# Tuning a nanobody against a putative bacterial aldolase

An aspartate sits on a helix of the target, a putative 4-hydroxy-4-methyl-2-oxoglutarate aldolase from bacteria, with another acidic residue about a turn away on either side. This acidic stretch forms one part of the binding site, while arginines and lysines make another part basic. The binder is a nanobody (VHH) of 121 residues.

Target sequence: MAQFANDTEMFDTMLDKLYASVISDVLDSLGARHQGMRADVRPIYEGAVVVGRAYPVLTADVYKLVDDPYGPEIDAVDSLKPDDVMVVCTQRSTRTCFWGELLSTAARARGARGIVIDGTTRDVAQITKMKFPTFATGIYMVDSAGRSIVIDHGCPVDCGGVLVNPGDIIFGDIDGVVVIPRELEKEVVPLALEKVGKENQVRDELLKGSLLRDAYNKYGVL

Starting nanobody: QVQLVESGGGLVQAGGSLRLSCAASGYTFNTYVMGWFRQAPGKEREGVAAMYPVNGVTLYADSVKGRFTISRDKGKNTVYLQMDSLKPEDTATYYCAASLSYFIKKDVDQWGQGTQVTVSS

Predicted structure:
């Protein structure tokens, strides 16, 4: 039985036993074939893995120094709840970073599990040392004041080319980020756990010298 | 740096109870997942109980559910493990652990020194 007492238990199990590739494969089998973010959304440090509930944030570029340039971003970070993963749409802006060490510290204090940015971050050394899981499309030192502002949060966004609704499950590792629609999570998680079990059996067969065709015919997974 | 000191281990008869304490220092209490692992001779260290900081969610290994209770005293930076209905298979070294991320062995940031619990039949 793949029932969990709460989200925290489910996410810890997913972190321990699953990976982005198997989740993506299960989503395909259920007809959700467009849940993988673009390949340029990468962990910023070796070993970063994230799983949690999407808290989406939308930004827009600005072209002058505005009053209270950090206010809406501060509100978004302070709105994070335990087990949240912040998911940021920058509308593909390249002018500024969205994230840094102080925001990571604040997010962790709210119980957030990490962040996925369709955009850049800074403070990579500090974030790596504190082990706050961070996925981004690049690294850039230029601050957002006068360049970008949060215009909405807790709303649907496109991140990495995938529609992300509040409460969707975000899973990210070295292979990339996949989005589990909330309505599918009860199907996806048990099926992914089952598929990992079969993949382990296939691997054992292959290590013994079996032909790939024979192992595939026996277990039906690849 | 987080420093962890366990106490409360000892010898107890099956069916008895013990309470382990873990005093933590050098950090803000509300940022770490705190809990306990145990290791029996010849076995892998395994998670026993964890308490998540902000929401207070507690997680337990299946083998101890209903018998063990994790709790904390935020004012004293202390985490407790109340162990009731003890069985010989609970015999192990118990380690307090702290993690900034996830409460799994590879992600633990700080271990205590361990305290021995021996349950006699």
């Amino acid at each position: 039985m793949a029932q969990f007492a709460n989200d925290t238990e489910m996410f810890d199990t997913m972190l321990d036993k699953l990976y982005a590739s198997v989740i993506s494969d299960v989503l395909d089998s259920l007809g959700a074939r467009h849940q993988g973010m673009r390949a340029d959304v990468r962990p910023i440090y070796e070993g970063a893995v994230v799983v949690g509930r999407a808290y989406p944030v939308l930004t827009a570029d600005v072209y002058k120094l505005v009053d209270d340039p950090y206010g809406p971003e501060i509100d978004a970070v302070d709105s994070l709840k335990p087990d949240d993963v912040m998911v940021v749409c920058t509308q593909r802006s390249t002018r500024t970073c969205f994230w840094g060490e102080l925001l990571s510290t604040a997010a962790r204090a709210r119980g957030a599990r990490g962040i996925v940015i369709d955009g850049t971050t800074r403070d990579v050394a500090q974030i790596t040392k504190m082990k706050f899981p961070t996925f981004a499309t690049g690294i850039y030192m230029v601050d957002s004041a006068g360049r970008s502002i949060v215009i909405d949060h807790g709303c649907p966004v496109d991140c990495g080319g995938v529609l992300v609704n509040p409460g969707d499950i975000i899973f990210g590792d070295i292979d990339g980020v996949v989005v589990i629609p909330r309505e599918l999570e009860k199907e996806v998680v048990p099926l992914a756990l089952e598929k990992v079990g079969k993949e382990n059996q296939v691997r054992d067969e292959l290590l013994k010298g079996s032909l790939l065709r024979d192992a595939y015919n026996k277990y039906g997974v690849l | 740096q987080v420093q962890l000191v366990e106490s409360g281990g000892g010898l107890v008869q099956a069916g008895g109870s013990l309470r382990l304490s873990c005093a933590a220092s050098g950090y803000t209490f509300n940022t770490y997942v705190m809990g306990w692992f145990r290791q029996a001779p010849g076995k892998e260290r395994e998670g026993v109980a964890a308490m998540y900081p902000v929401n207070g969610v507690t997680l337990y290994a299946d083998s101890v559910k209903g018998r063990f209770t994790i709790s904390r005293d935020k004012g004293k930076n202390t985490v407790y493990l109340q162990m009731d209905s003890l069985k010989p298979e609970d015999t192990a070294t118990y380690y307090c652990a702290a993690s900034l991320s996830y409460f799994i062995k590879k992600d633990v940031d700080q271990w205590g020194q361990g305290t021995q619990v021996t349950v006699s039949s």

Nothing here is measured: all structures and outcomes are computed predictions. Numbering runs sequentially along each chain and follows no antibody scheme.

At the start, that aspartate, target Asp12, forms a hydrogen bond with Tyr52 in the binder's CDR2 loop. Binder Tyr52 and Val57 rest against target Thr8, while binder Leu59 and the framework residue Lys65 meet target Glu9. Binder Val54 and Asn55 lie by target Pro82. From CDR3, Tyr102 contacts target Leu15 and Arg113, and Asp109 forms a salt bridge with target Lys131. Each candidate makes replacements in the best binder so far, called the parent sequence, and is compared with it.

## 1. Tyrosine 52 to leucine

For the tyrosine 52 to leucine variant, the predicted strength of binding shrinks. In the parent, this CDR2 tyrosine lies against target Thr8 and hydrogen bonds to Asp12. Leucine is shorter and has no hydroxyl to offer a carboxylate, which may explain why the candidate cannot be placed reliably on the target. Tyr52 stays.

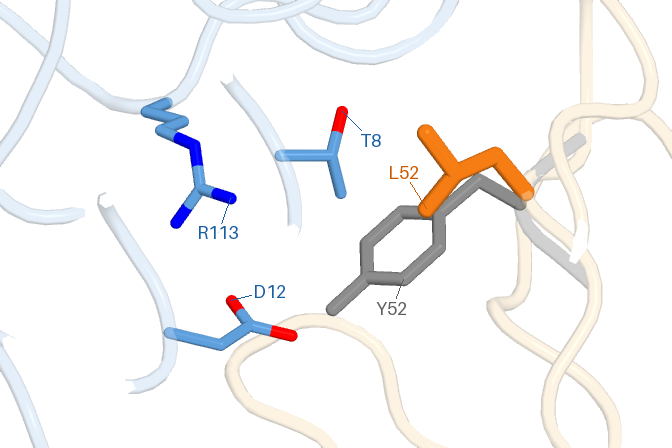
Tyrosine 52 (gray) to leucine (orange), overlaid on the parent's pose, with target Thr8, Asp12 and Arg113 in blue. Here and below, any dashes link polar atoms that lie close in one sampled model; some don't hold up in repeat predictions, and the text doesn't count them.

## 2. Valine 57 to asparagine

In the valine 57 to asparagine variant, the binder's modelled hold on the target is weaker. Val57, in CDR2, gives target Thr8 a small nonpolar surface to lean on. An amide probably suits that contact less well, although the new complex is too uncertain to show what asparagine does. The replacement is dropped.

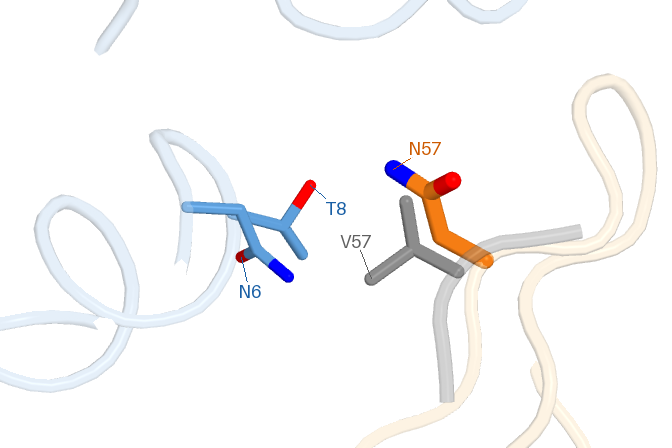
Valine 57 to asparagine, beside target Asn6 and Thr8.

## 3. Tyrosine 52 to tryptophan, asparagine 55 to isoleucine, tyrosine 102 to phenylalanine

As a result of these three replacements, predicted affinity decreases. The parent's Tyr52 contacts target Thr8 and Asp12, its Asn55 target Pro82, and its Tyr102 target Leu15 and Arg113. Each position loses a hydroxyl or an amide, and no dependable binding arrangement emerges. The loss cannot be assigned to one replacement, and none is kept.

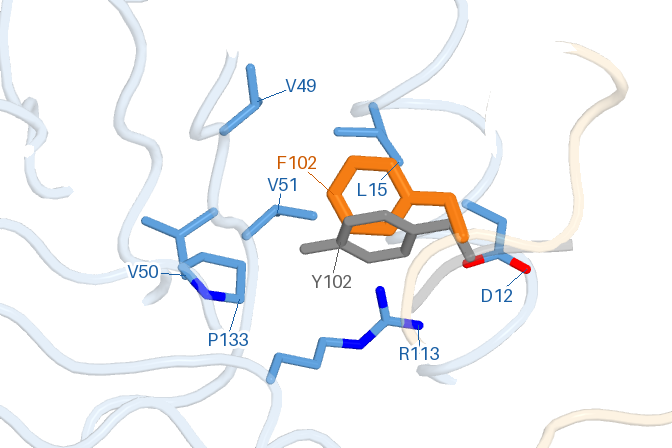
Tyrosine 102 to phenylalanine, overlaid on the parent's pose, with target residues including Leu15, Val51 and Arg113.

## 4. Serine 101 to lysine

The serine 101 to lysine variant is predicted to engage the target less strongly than the parent sequence does. Ser101, in CDR3, only grazes target Lys131. A lysine would bring a long, positive side chain toward a like charge, so repulsion or crowding is plausible, but the candidate's geometry is unresolved. Serine remains.

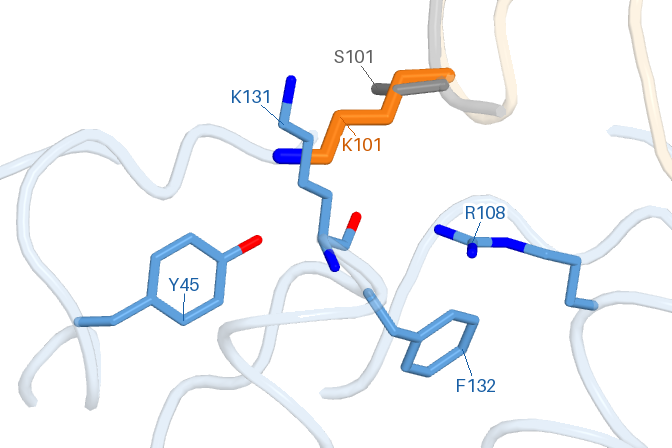
Serine 101 to lysine, overlaid on the parent's pose, with target Tyr45, Arg108, Lys131 and Phe132.

## 5. Tyrosine 52 to asparagine, leucine 59 to histidine, aspartate 109 to threonine

For this triple variant, the computed strength of binding shrinks. It gives up the tyrosine that reaches target Thr8 and Asp12, the leucine against target Glu9, and the negative charge paired with target Lys131. Any of these could matter, and without a trustworthy complex their contributions stay unclear. The parent sequence is unchanged.

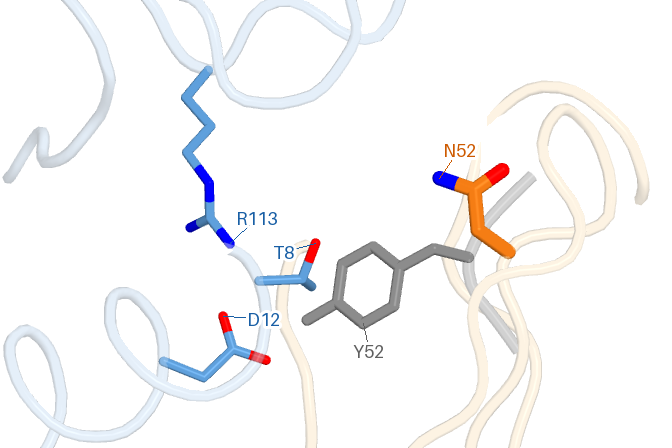
Tyrosine 52 to asparagine, overlaid on the parent's pose, with target Thr8, Asp12 and Arg113.

## 6. Leucine 59 to tyrosine

In the leucine 59 to tyrosine variant, the binder's hold is expected to be weaker. Leu59, in CDR2, lies against target Glu9, whose side chain offers nonpolar carbons as well as a charged tip. A larger, rigid ring may fit poorly beside this helix, though the prediction settles on no clear placement. Leucine is retained.

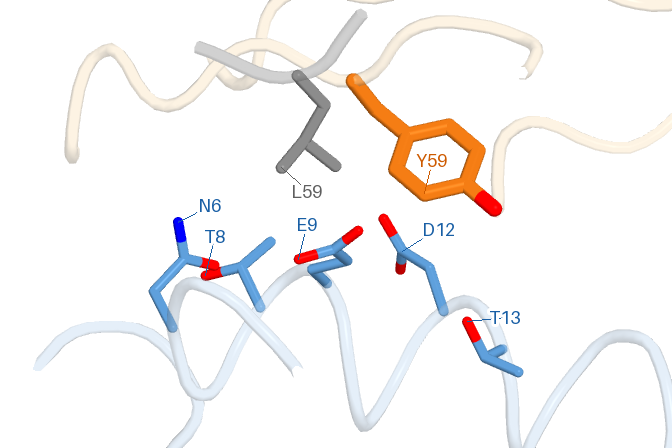
Leucine 59 to tyrosine, near target Asn6, Thr8, Glu9, Asp12 and Thr13.

## 7. Asparagine 55 to aspartate

As a result of changing asparagine 55 to aspartate, modelled affinity decreases. Asn55, in CDR2, touches target Pro82; the aspartate's contacts cannot be read reliably. The two side chains are nearly the same shape, which points to chemistry. Aspartate loses the amide's hydrogen bond donor and may be repelled by nearby target Asp83. Asparagine stays.

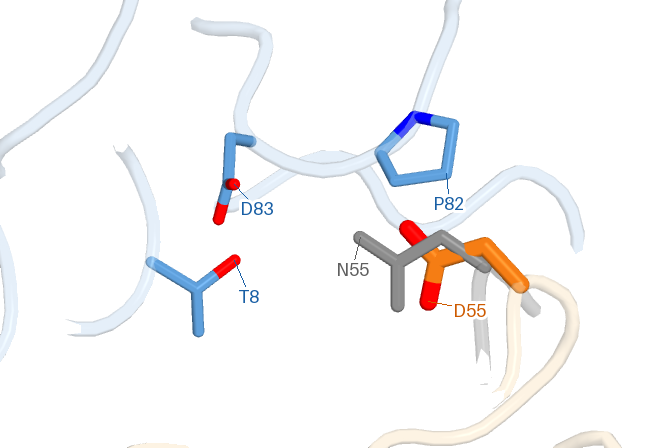
Asparagine 55 to aspartate, overlaid on the parent's pose, with target Thr8, Pro82 and Asp83.

## 8. Tyrosine 102 to phenylalanine

The tyrosine 102 to phenylalanine variant is computed to engage the target less strongly than the parent does. This isolates a replacement from candidate 3. Phenylalanine keeps the ring of the residue that meets target Leu15 and Arg113, yet the binder's position becomes uncertain. The hydroxyl therefore seems to matter, for a reason these packing contacts do not reveal. Tyr102 is kept.

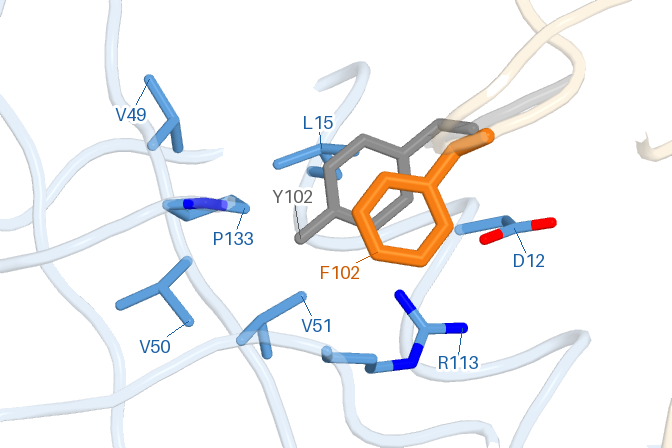
Tyrosine 102 to phenylalanine, among target residues including Leu15, Val49, Val51 and Arg113.

## 9. Valine 57 to serine

For the valine 57 to serine variant, the expected strength of binding shrinks. As with asparagine here, no well-defined complex results. Two different polar residues now fall short of valine, suggesting that target Thr8 is better matched by a nonpolar surface at this position. The starting nanobody remains the parent sequence.

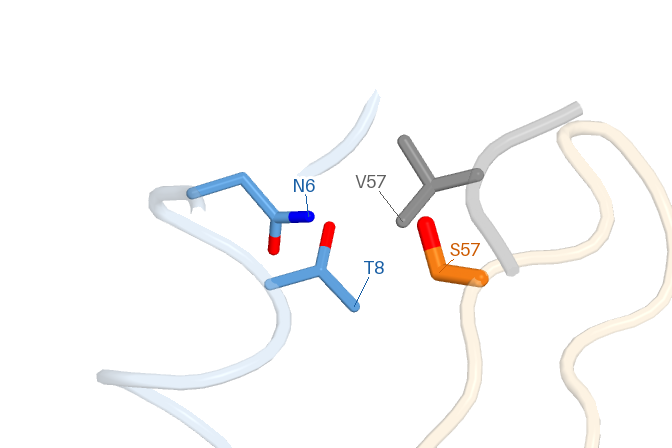
Valine 57 to serine, beside target Asn6 and Thr8.

## 10. Aspartate 107 to asparagine

In the aspartate 107 to asparagine variant, the binder's predicted hold on the target is stronger. This CDR3 position merely brushes target Leu15 both before and after losing its charge, so its own contacts do not explain the gain. Elsewhere, Thr31 in CDR1 comes to rest on target Arg108, and binder Val54 loses touch with target Pro82. This candidate becomes the parent sequence.

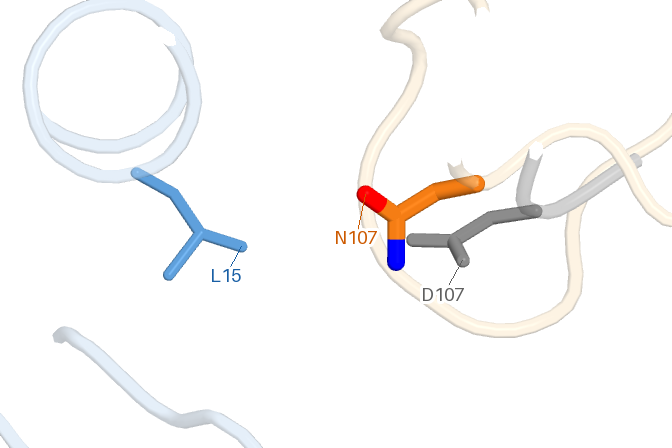
Aspartate 107 to asparagine, with target Leu15.

## 11. Phenylalanine 103 to arginine

As a result of changing phenylalanine 103 to arginine, predicted affinity increases greatly. The CDR3 phenylalanine makes only glancing contact with target Asp12, whereas arginine lies against target Leu15 and Val49. Its long, flexible side chain can cover nonpolar residues despite its charged end. That charge may also suit the acidic helix, although Arg103 itself shows no salt bridge.

The wider interface shifts too. Binder Asn55 gains a hydrogen bond to target Thr8, binder Leu100 meets target Met130, and binder Lys105 forms a salt bridge with target Asp16. In exchange, binder Leu59 loses a contact with target Thr8, and binder Tyr102 gives up target Leu15 and a hydrogen bond to the backbone of Val51. The benefit probably reflects this whole rearrangement. Arg103 is carried forward.

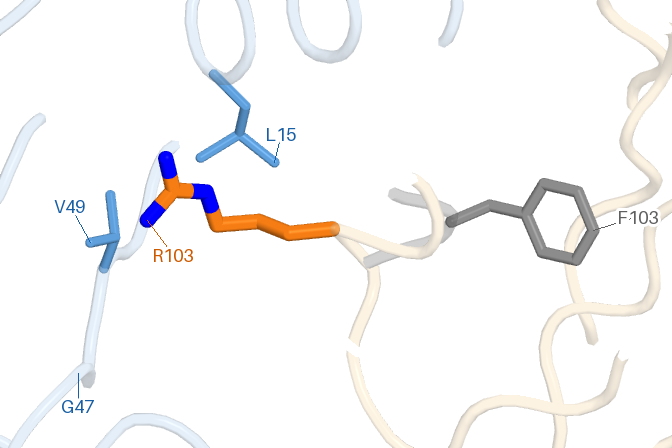
Phenylalanine 103 to arginine, with the old binder overlaid on the new pose, near target Leu15, Gly47 and Val49.

## 12. Phenylalanine 29 to leucine, asparagine 30 to aspartate, asparagine 107 to aspartate

This triple variant is predicted to engage the target more strongly than the parent sequence does. In CDR1, position 29 has no lasting target contact in either form, and position 30 loses a faint touch on target Arg108. In CDR3, Asn107 only skims target Lys131, but the restored aspartate forms a salt bridge with it. Binder Ser101 also settles against that lysine. Binder Lys105 moves its salt bridge to target Asp12 while resting on Asp16.

The return to aspartate reverses candidate 10, suggesting that the preference at 107 depends on how the loop sits, which may differ with Arg103 present. Still, no single replacement can take the credit. All three enter the parent sequence.

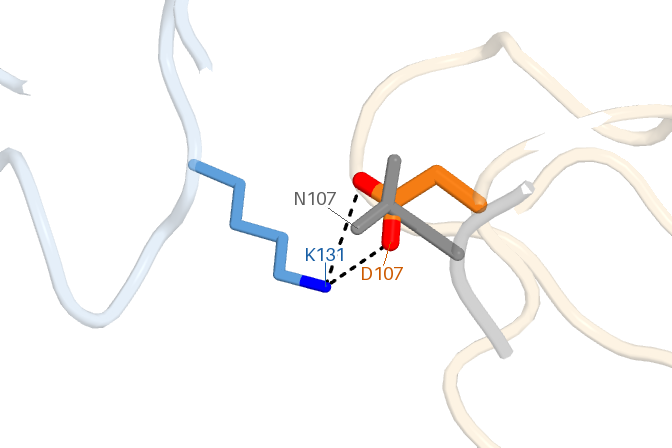
Asparagine 107 to aspartate, with target Lys131.

## 13. Asparagine 55 to tyrosine, lysine 105 to histidine, lysine 106 to arginine

For the variant with these three replacements, the modelled strength of binding shrinks sharply. In the parent, Asn55 hydrogen bonds to target Thr8 and touches Pro82. Binder Lys105 pairs with target Asp12, binder Lys106 hydrogen bonds to the backbone of target Asp16, and both lysines lie against Asp16.

Histidine is shorter than lysine and mostly neutral, so it is unlikely to keep the salt bridge, while tyrosine and arginine add bulk. The candidate yields no credible complex to distinguish these possibilities, and it is set aside.

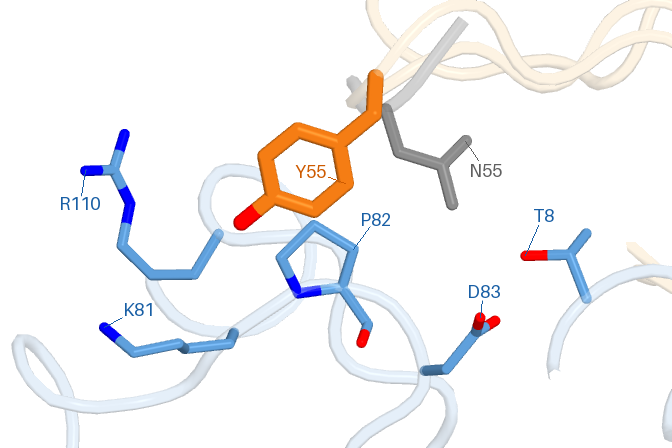
Asparagine 55 to tyrosine, overlaid on the parent's pose, with target Thr8, Lys81, Pro82, Asp83 and Arg110.

## 14. Valine 54 to leucine

In the valine 54 to leucine variant, the binder's computed hold is weaker. Val54, in CDR2, fits against target Arg110 and Gly111, where a helix gives way to a loop. Leucine keeps only Arg110, and the backbone of binder Leu100 loses its hydrogen bond to target Arg108. Glycine allows a close approach, so the longer side chain may prop the surfaces apart. Valine stays.

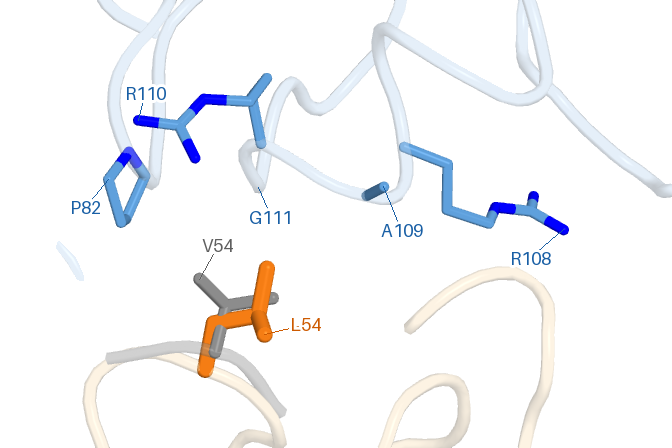
Valine 54 to leucine, with target Pro82, Arg108, Ala109, Arg110 and Gly111.

## 15. Serine 101 to threonine

As a result of changing serine 101 to threonine, expected affinity decreases. Both residues contact target Lys131. Binder Tyr52 gains packing against target Asp12, but binder Leu100 parts from target Met130. The added methyl group may nudge its neighbour in the loop. Together with the earlier lysine result, this suggests that position 101 has little tolerance for bulk. Serine is retained.

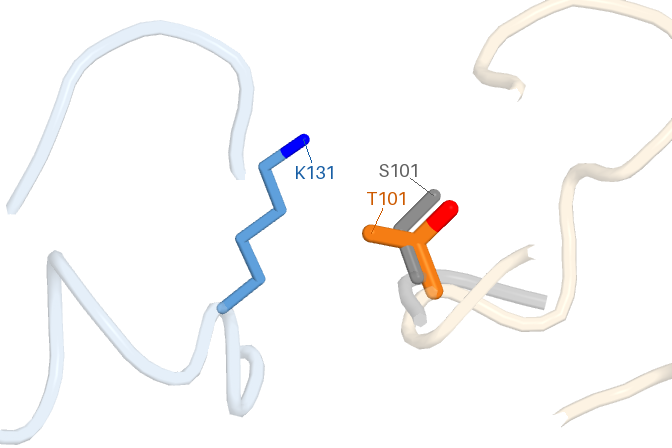
Serine 101 to threonine, with target Lys131.

## The resulting design

Candidate 12 is the best overall, with a confidently modelled interface and far better predicted binding than the start. Its net replacements are phenylalanine 29 to leucine, asparagine 30 to aspartate and phenylalanine 103 to arginine.

Final nanobody: QVQLVESGGGLVQAGGSLRLSCAASGYTLDTYVMGWFRQAPGKEREGVAAMYPVNGVTLYADSVKGRFTISRDKGKNTVYLQMDSLKPEDTATYYCAASLSYRIKKDVDQWGQGTQVTVSS

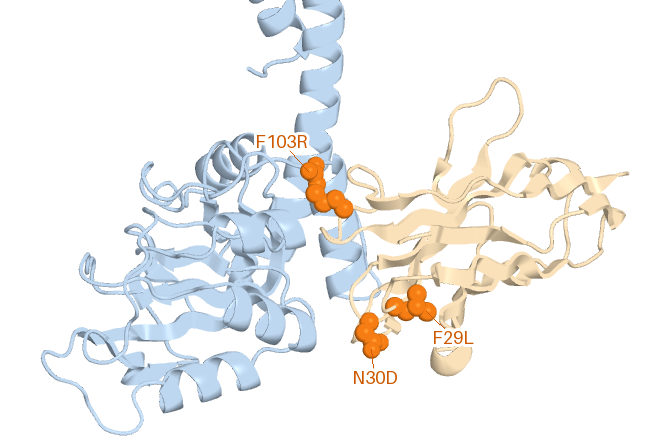
The final complex, with the target pale blue, the binder pale orange and side chains that differ from the start as orange spheres.

## What this target wants from a binder

The predictions favor a CDR3 that complements both charged parts of the site. Binder Lys105 and Lys106 face the helix bearing target Asp12 and Asp16, while binder Asp107 and Asp109 pair with target Lys131. Arginine at 103, lying on target Leu15 and Val49, gives the largest predicted gain from a single replacement. Tyrosine is preferred at 102, beside target Arg113, and a small serine at 101 appears to let binder Leu100 reach target Met130 as well as Arg108.

In CDR2, they favor hydrogen bonding side chains at 52 and 55: tyrosine for target Asp12 and asparagine for target Thr8. Around these, aliphatic residues of modest size fare best, with valine at 54 and 57 and leucine at 59.

They disfavor polar replacements at 57, negative charge at 55, extra bulk at 54, 59 or 101, and loss of the tyrosine at 52 or 102. Altering binder Lys105 and Lys106 also looks risky, though that evidence comes only from a combined candidate.